Q: The target is the flagellar basal body rod protein FlgB from Actinomycetes: MLESVTSSALISALDGLALRQRSIAENIANVNTPDYHAKRVRFEDELRAAVESGSGTVSPTVQRSLEPTRLNGNNVNLDTETLSNIDTVLRFQFASQAIGGQAASISKAIGQASA

The starting nanobody, numbered sequentially along its chain, is: QVQLVESGGGPVEAGGSLRLSCAASGRTSNIFAMAWFRQAPGKEREFLSVLRILTNIASIADSVKGRFTMSRDPAKITVYLQMNGLKPEDTAVYYCAASKTFRVGGLTRPEEYGDWGQGTQVTVSS

Predicted complex (target, then binder):
Amino acid sequence: MLESVTSSALISALDGLALRQRSIAENIANVNTPDYHAKRVRFEDELRAAVESGSGTVSPTVQRSLEPTRLNGNNVNLDTETLSNIDTVLRFQFASQAIGGQAASISKAIGQASA
Amino acid sequence: QVQLVESGGGPVEAGGSLRLSCAASGRTSNIFAMAWFRQAPGKEREFLSVLRILTNIASIADSVKGRFTMSRDPAKITVYLQMNGLKPEDTAVYYCAASKTFRVGGLTRPEEYGDWGQGTQVTVSS
């Protein structure tokens, strides 16, 4: 009852996208911080593999960006981060709507009554 | 390091209510999920509920759905388990657990959690 394979995958995708969004926000907040390197979050290949196997555990990869550094050692590329932010927000909205379409199993379980 | 401290346990009569809390401290920015488990004597740890911190999505085990509710303090990493309609069968040590790793799946198994509290005893008398 708590999950179908589709519902579990969508909830996991939301978690991955939220992690990516946090990393993007952190990068943007540090656009002028000396020696800061942007972080990148990848999880889609691992999520796909876990869904195909029916297994549970995968760890997403948080890696440092390979963008060129500026004189102050910072490699945040604001254009790249902005585009990634837009893509991440859109994917989050799509996954949230897909979960809403499965409201019979997910809405009851998300504990929104506690808010 | 993450430290988890449960509180709110104790004796209660059947039909009563308790609210457990779990305060997380230390390096809490990496916490991905927090969960409640319980372990009765001679039994394995039983999943009760999980809250996914980044999305605020909660899941409750079917065995306690309708009686137990999980929630969090919006300002800090403190989670609560409101337990209503308690039965003698609910007698157990209740544990708070945290995972710092993104995981695919329901997060219902104890091995998916790397940090555990000491537990708080709940004893339901008939």

A: All structures and outcomes discussed here are computed predictions, not measurements.

Q: What does F102I, in the binder's CDR3, do?

A: It scores about the same, so the parent sequence stays. An aromatic ring becomes a branched aliphatic side chain, but neither version is placed reliably enough to compare contacts.

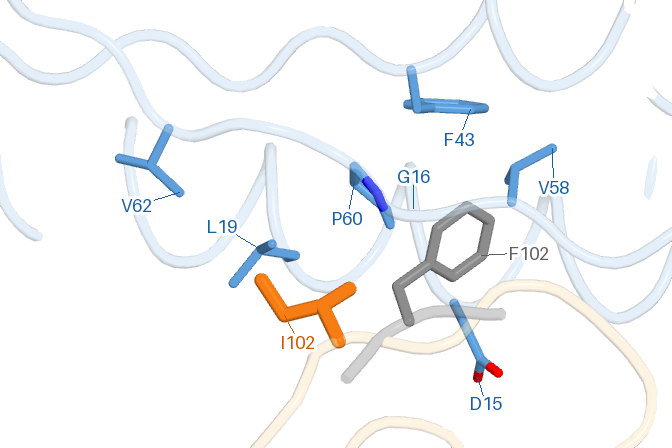
F102I, with the old side chain gray, the new one orange, and target residues including F43, V58 and P60 blue. Throughout, dashed lines are the polar contacts of just the one model drawn; the description keeps to bonds found in a majority of the models.

Q: What about T55R in CDR2 with V104N in CDR3?

A: The pair is inferior by the score. It adds a positive charge and makes a hydrophobic position polar, but without a dependable pose, contacts cannot explain the loss.

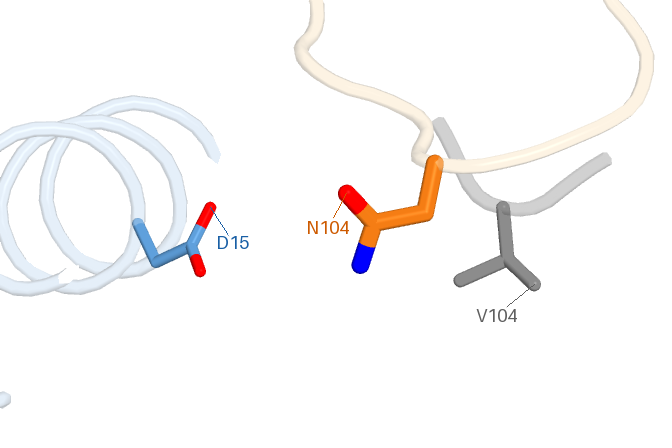
V104N near target D15, with the old binder laid onto the new pose.

Q: And I57T in CDR2, with F102L and T108S in CDR3?

A: The calculation disfavors this design. All three side chains shrink, the binder's placement remains uncertain, and no single edit can be blamed.

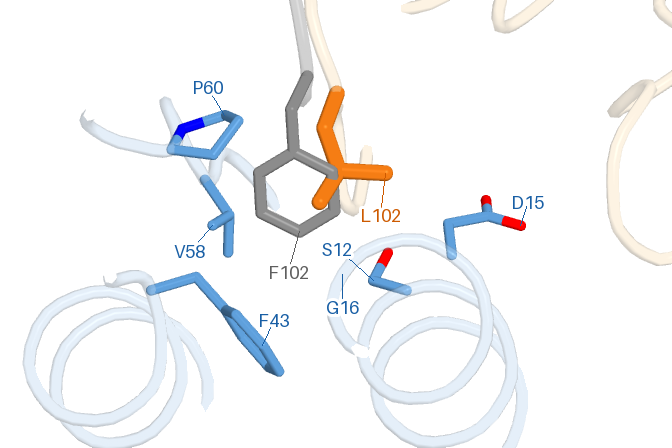
F102L among target S12, F43, V58 and P60.

Q: How does I57K fare alone?

A: It is computed to be unfavorable. A flexible, charged lysine replaces a hydrophobic residue, again with no trustworthy contacts to interpret.

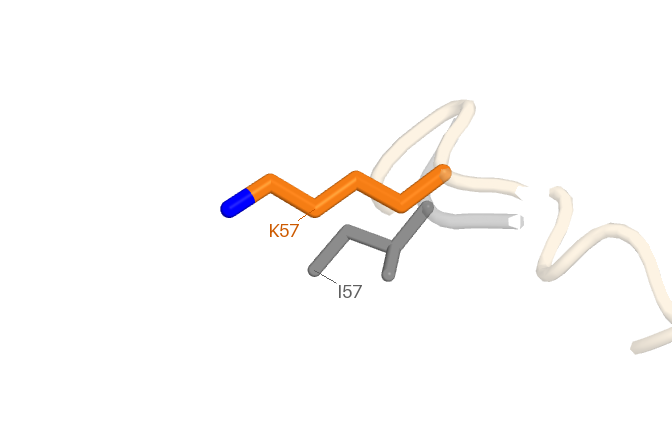
I57K, with the old binder laid onto the new pose and no target residue nearby.

Q: What happens with R103S in CDR3?

A: It is superior by the score and enters the parent sequence. A confident pose emerges, with the backbone of binder S103 hydrogen-bonding to target S12. Since that bond needs no serine hydroxyl, the gain may come from removing arginine's bulk or charge.

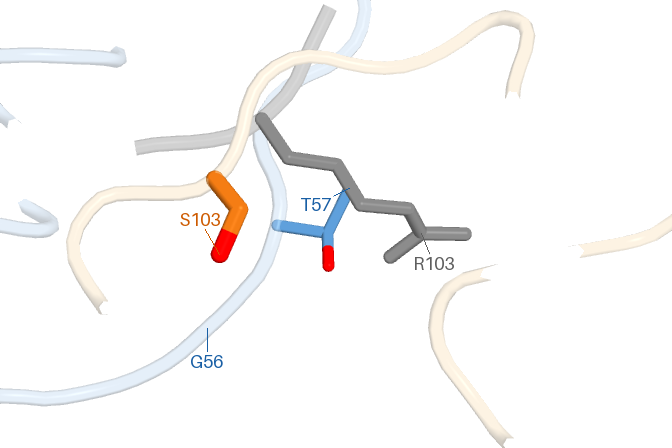
R103S near target G56 and T57, with the old binder laid onto the new pose.

Q: What does F102Y do on that background?

A: The calculation disfavors it. Binder F102 rests against target D15, G16, V58 and P60, with a backbone-to-backbone hydrogen bond to V58. With tyrosine the pose becomes uncertain, suggesting that the added hydroxyl fits poorly there.

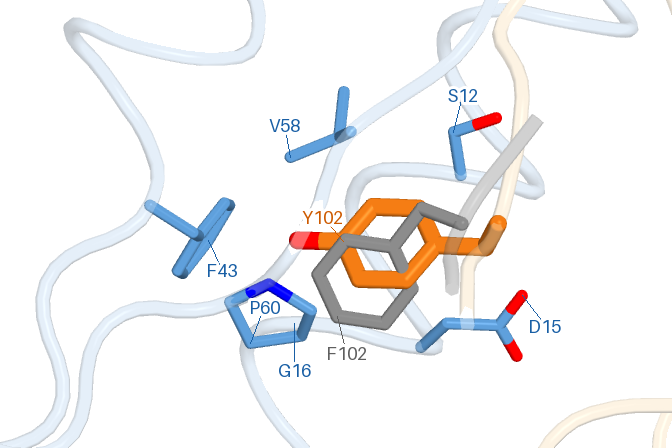
F102Y among target D15, G16, V58 and P60.

Q: Suppose F102Y comes with V104T and R109Q, all in CDR3?

A: That design is far inferior by the score and has no reliable placement. In the parent sequence, V104 meets target A50 and pairs backbones with target G56, which binder R109 only grazes. Threonine may be too polar for that contact, though its effect is not isolated.

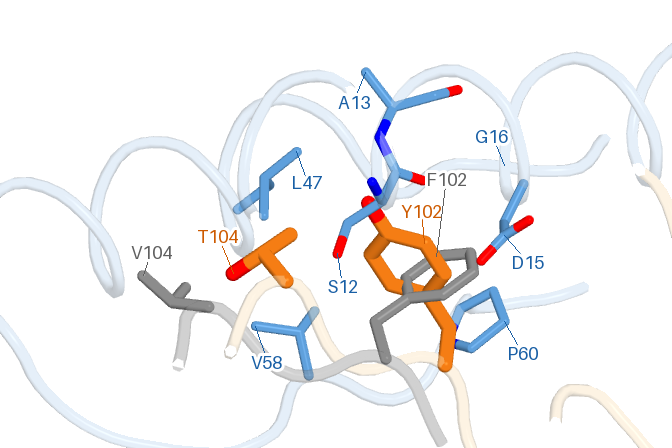
F102Y and V104T laid onto the earlier pose, near target S12, L47 and V58.

Q: How about T55N, S103G and V104W?

A: They are computed to be strongly unfavorable, leaving no clear pose. Binder T55 lies against target L14 and D15 and hydrogen-bonds to D15. Asparagine might disturb that fit, glycine might loosen CDR3, or tryptophan might crowd target A50.

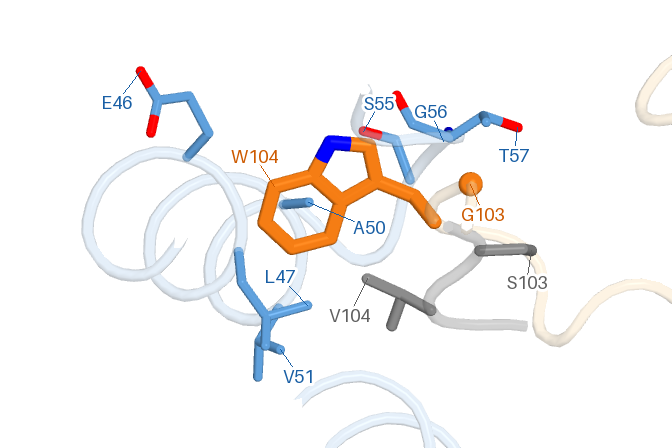
V104W and S103G laid onto the earlier pose, near target L47, A50 and G56.

Q: And G106N in CDR3?

A: It is heavily disfavored by the calculation. The backbone of binder G106 hydrogen-bonds to target S8, and with asparagine the binder cannot be placed confidently. The loop may need glycine's small size or unusual backbone angles.

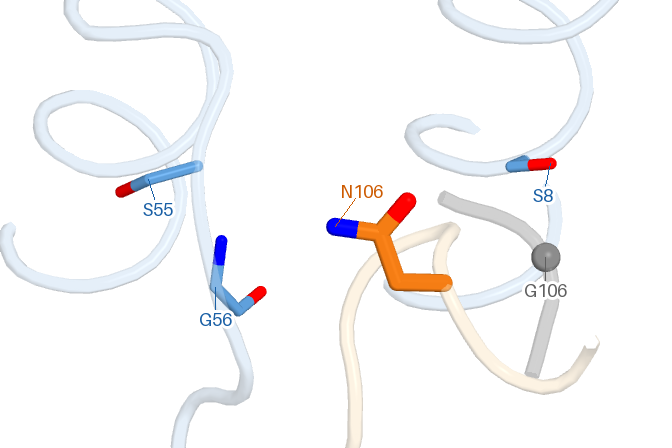
G106N laid onto the earlier pose, near target S8, S55 and G56.

Q: What comes of L54I in CDR2, with F102Y and V104E?

A: The result is far inferior by the score, with an unresolved pose. Binder L54 sits against target A18 and L19, where isoleucine's branching could alter the fit. Glutamate would also bring charge beside nonpolar target A50, and F102Y is already unfavorable alone.

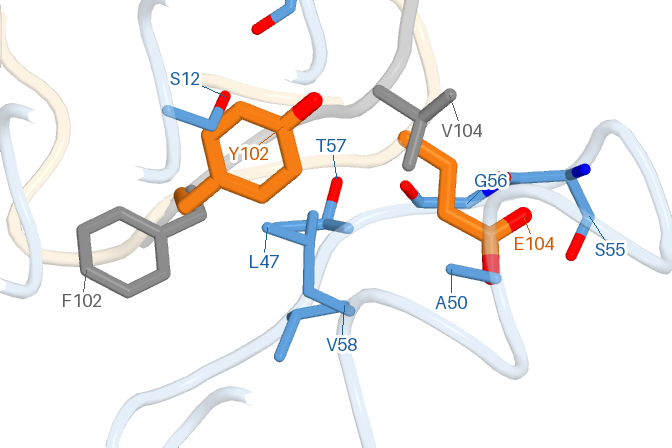
F102Y and V104E laid onto the earlier pose, near target L47, A50 and V58.

Q: What about I57R with V104I?

A: Together they are computed to be unfavorable. Binder I57 only brushes target I11 and L14, while V104I enlarges the side chain beside target A50. The pose becomes uncertain, and these contacts do not show why.

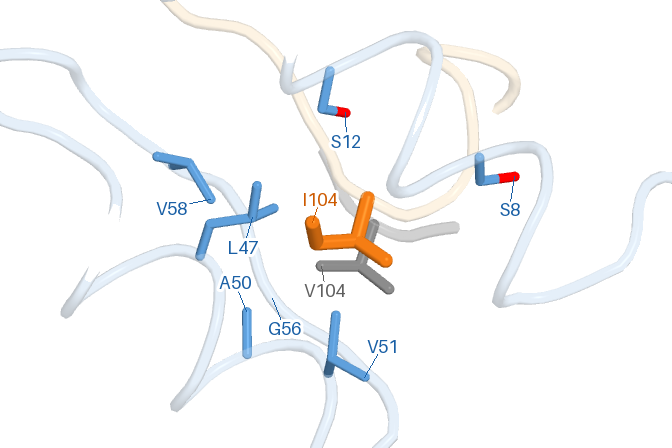
V104I among target L47, A50, V51 and G56.

Q: And I57R with T101V and F102M in CDR3?

A: The calculation favors this design, which becomes the parent sequence. Binder M102 keeps the backbone bond to target V58, gives up D15, and adds target S12, F43 and L47. Flexible methionine may reach hydrophobic surface that the rigid ring cannot.

Binder V101 packs against target T57, where threonine made only glancing contact, and R57 still just skims target I11 and L14. Binder F32 also gains contact with target D15. No edit earns the credit alone.

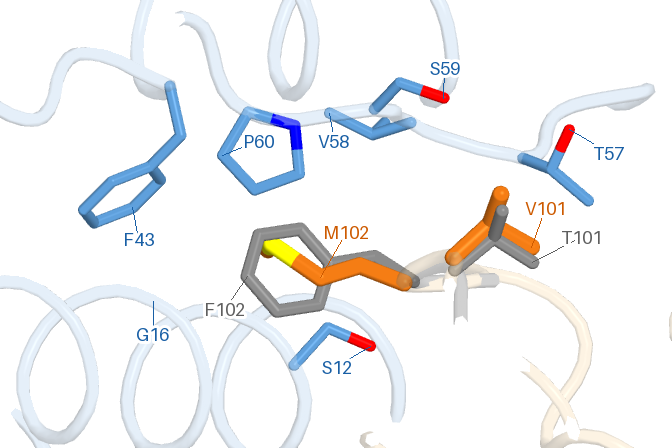
F102M and T101V among target S12, F43, T57 and V58.

Q: How does F32L in CDR1 fare with V104I?

A: The pair is superior by the score, and both edits join the parent sequence. The smaller L32 keeps target P60 but releases D15 and L19. Binder I104 retains target A50, V51 and the backbone bond to G56, and now reaches G54 and S55. Elsewhere, binder T55 gains target F92, and binder V101 gains target S59.

Isoleucine may fill its site better, but V104I also appears in an unfavorable design, so any benefit may depend on the accompanying residues.

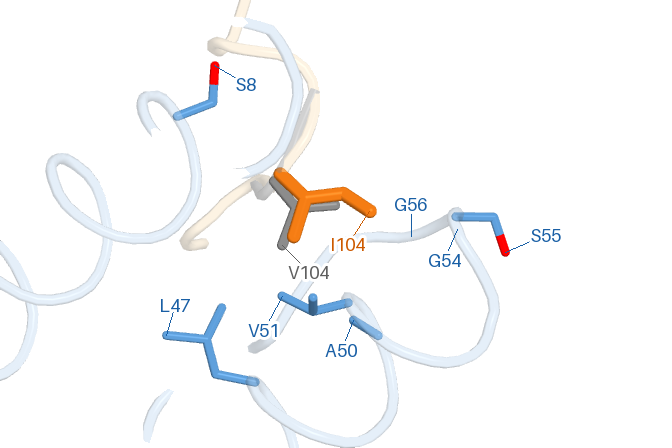
V104I among target A50, V51, G54 and S55.

Q: What do S29Y in CDR1 and K100Y in CDR3 do?

A: They are strongly disfavored by the calculation. Binder S29 hydrogen-bonds through its backbone to target R22, and K100 lightly touches target P60. No dependable pose remains, perhaps because the bulky rings displace the loops.

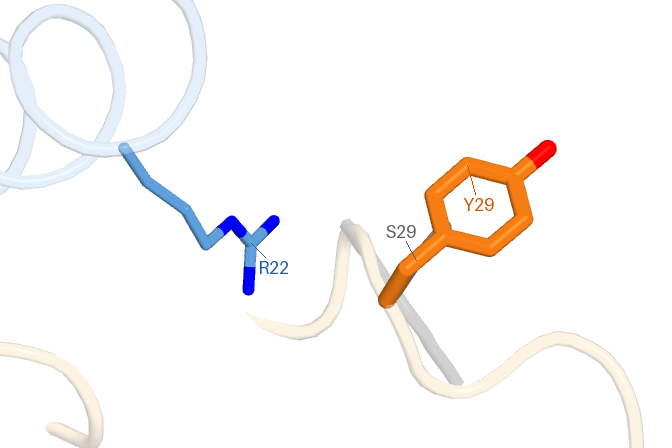
S29Y laid onto the earlier pose, beside target R22.

Q: And S29Y with N56G in CDR2?

A: This is also far inferior by the score, with placement in doubt. Binder N56 has no consistent target contact, though glycine could loosen its loop. S29Y is the shared suspect but is never tested alone.

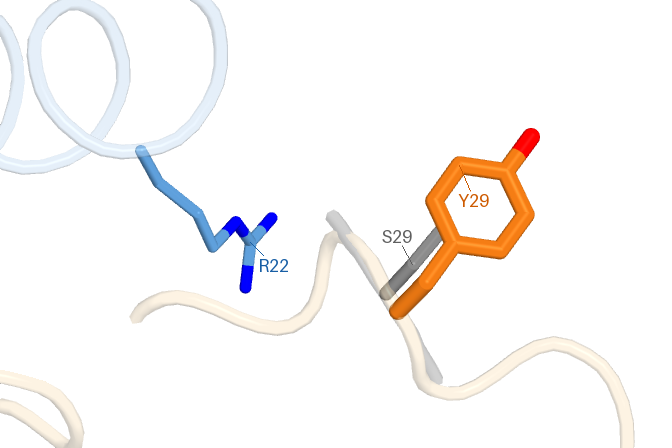
S29Y and target R22, with the variant overlaid on the earlier pose.

Q: What about R109S in CDR3?

A: It is computed to be highly unfavorable, and the pose loses confidence. Binder R109 makes no steady contact with the target, so interface contacts do not explain this. It might support the loop's shape.

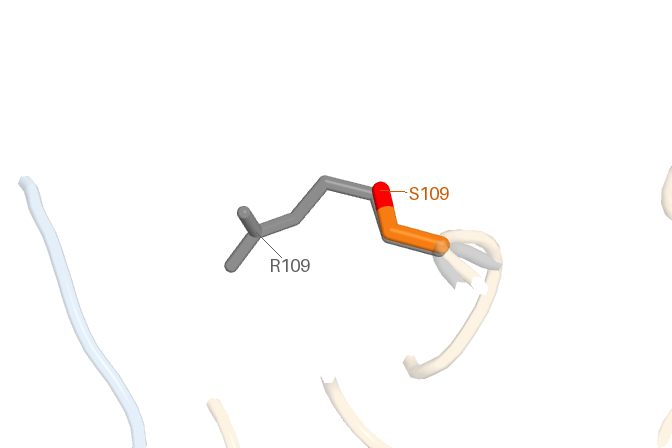
R109S laid onto the earlier pose, with no target residue nearby.

Q: Which design is best overall?

A: The one carrying F32L, I57R, T101V, F102M, R103S and V104I is far superior to the start by the score, with a moderately confident predicted interface: QVQLVESGGGPVEAGGSLRLSCAASGRTSNILAMAWFRQAPGKEREFLSVLRILTNRASIADSVKGRFTMSRDPAKITVYLQMNGLKPEDTAVYYCAASKVMSIGGLTRPEEYGDWGQGTQVTVSS

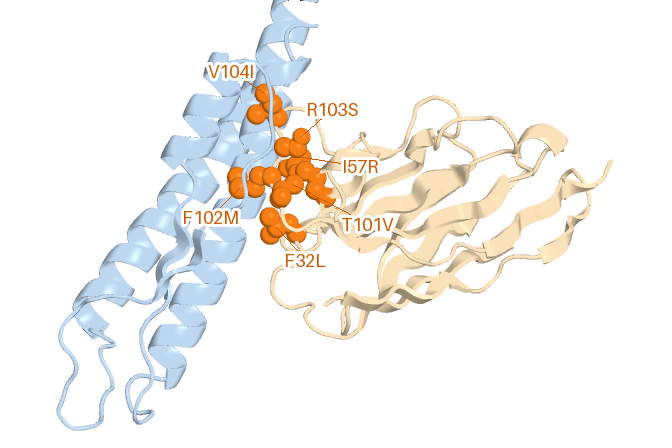
The final complex, with the target pale blue, the binder pale orange, and side chains that differ from the start as orange spheres.

Q: What does this target want from a binder?

A: The predictions favor a CDR3 whose backbone at 102, 103 and 104 hydrogen-bonds to target V58, S12 and G56, respectively. Small serine is preferred over arginine at 103. Around it, the best design has nonpolar side chains: V101 along target T57 to S59, flexible M102 reaching target F43 and L47, and I104 against target A50 and V51.

In CDR2, positive R52 forms a salt bridge and T55 a hydrogen bond with target D15, while hydrophobic L54 covers target A18 and L19. In CDR1, S29 bonds to target R22 and L32 meets target P60.

The predictions argue against tyrosine at 102, asparagine at 106 and serine at 109, even though R109 hardly meets the target. Polar, charged or very bulky residues at 104 and tyrosine at 29 also look unfavorable, although that evidence comes only from combined edits.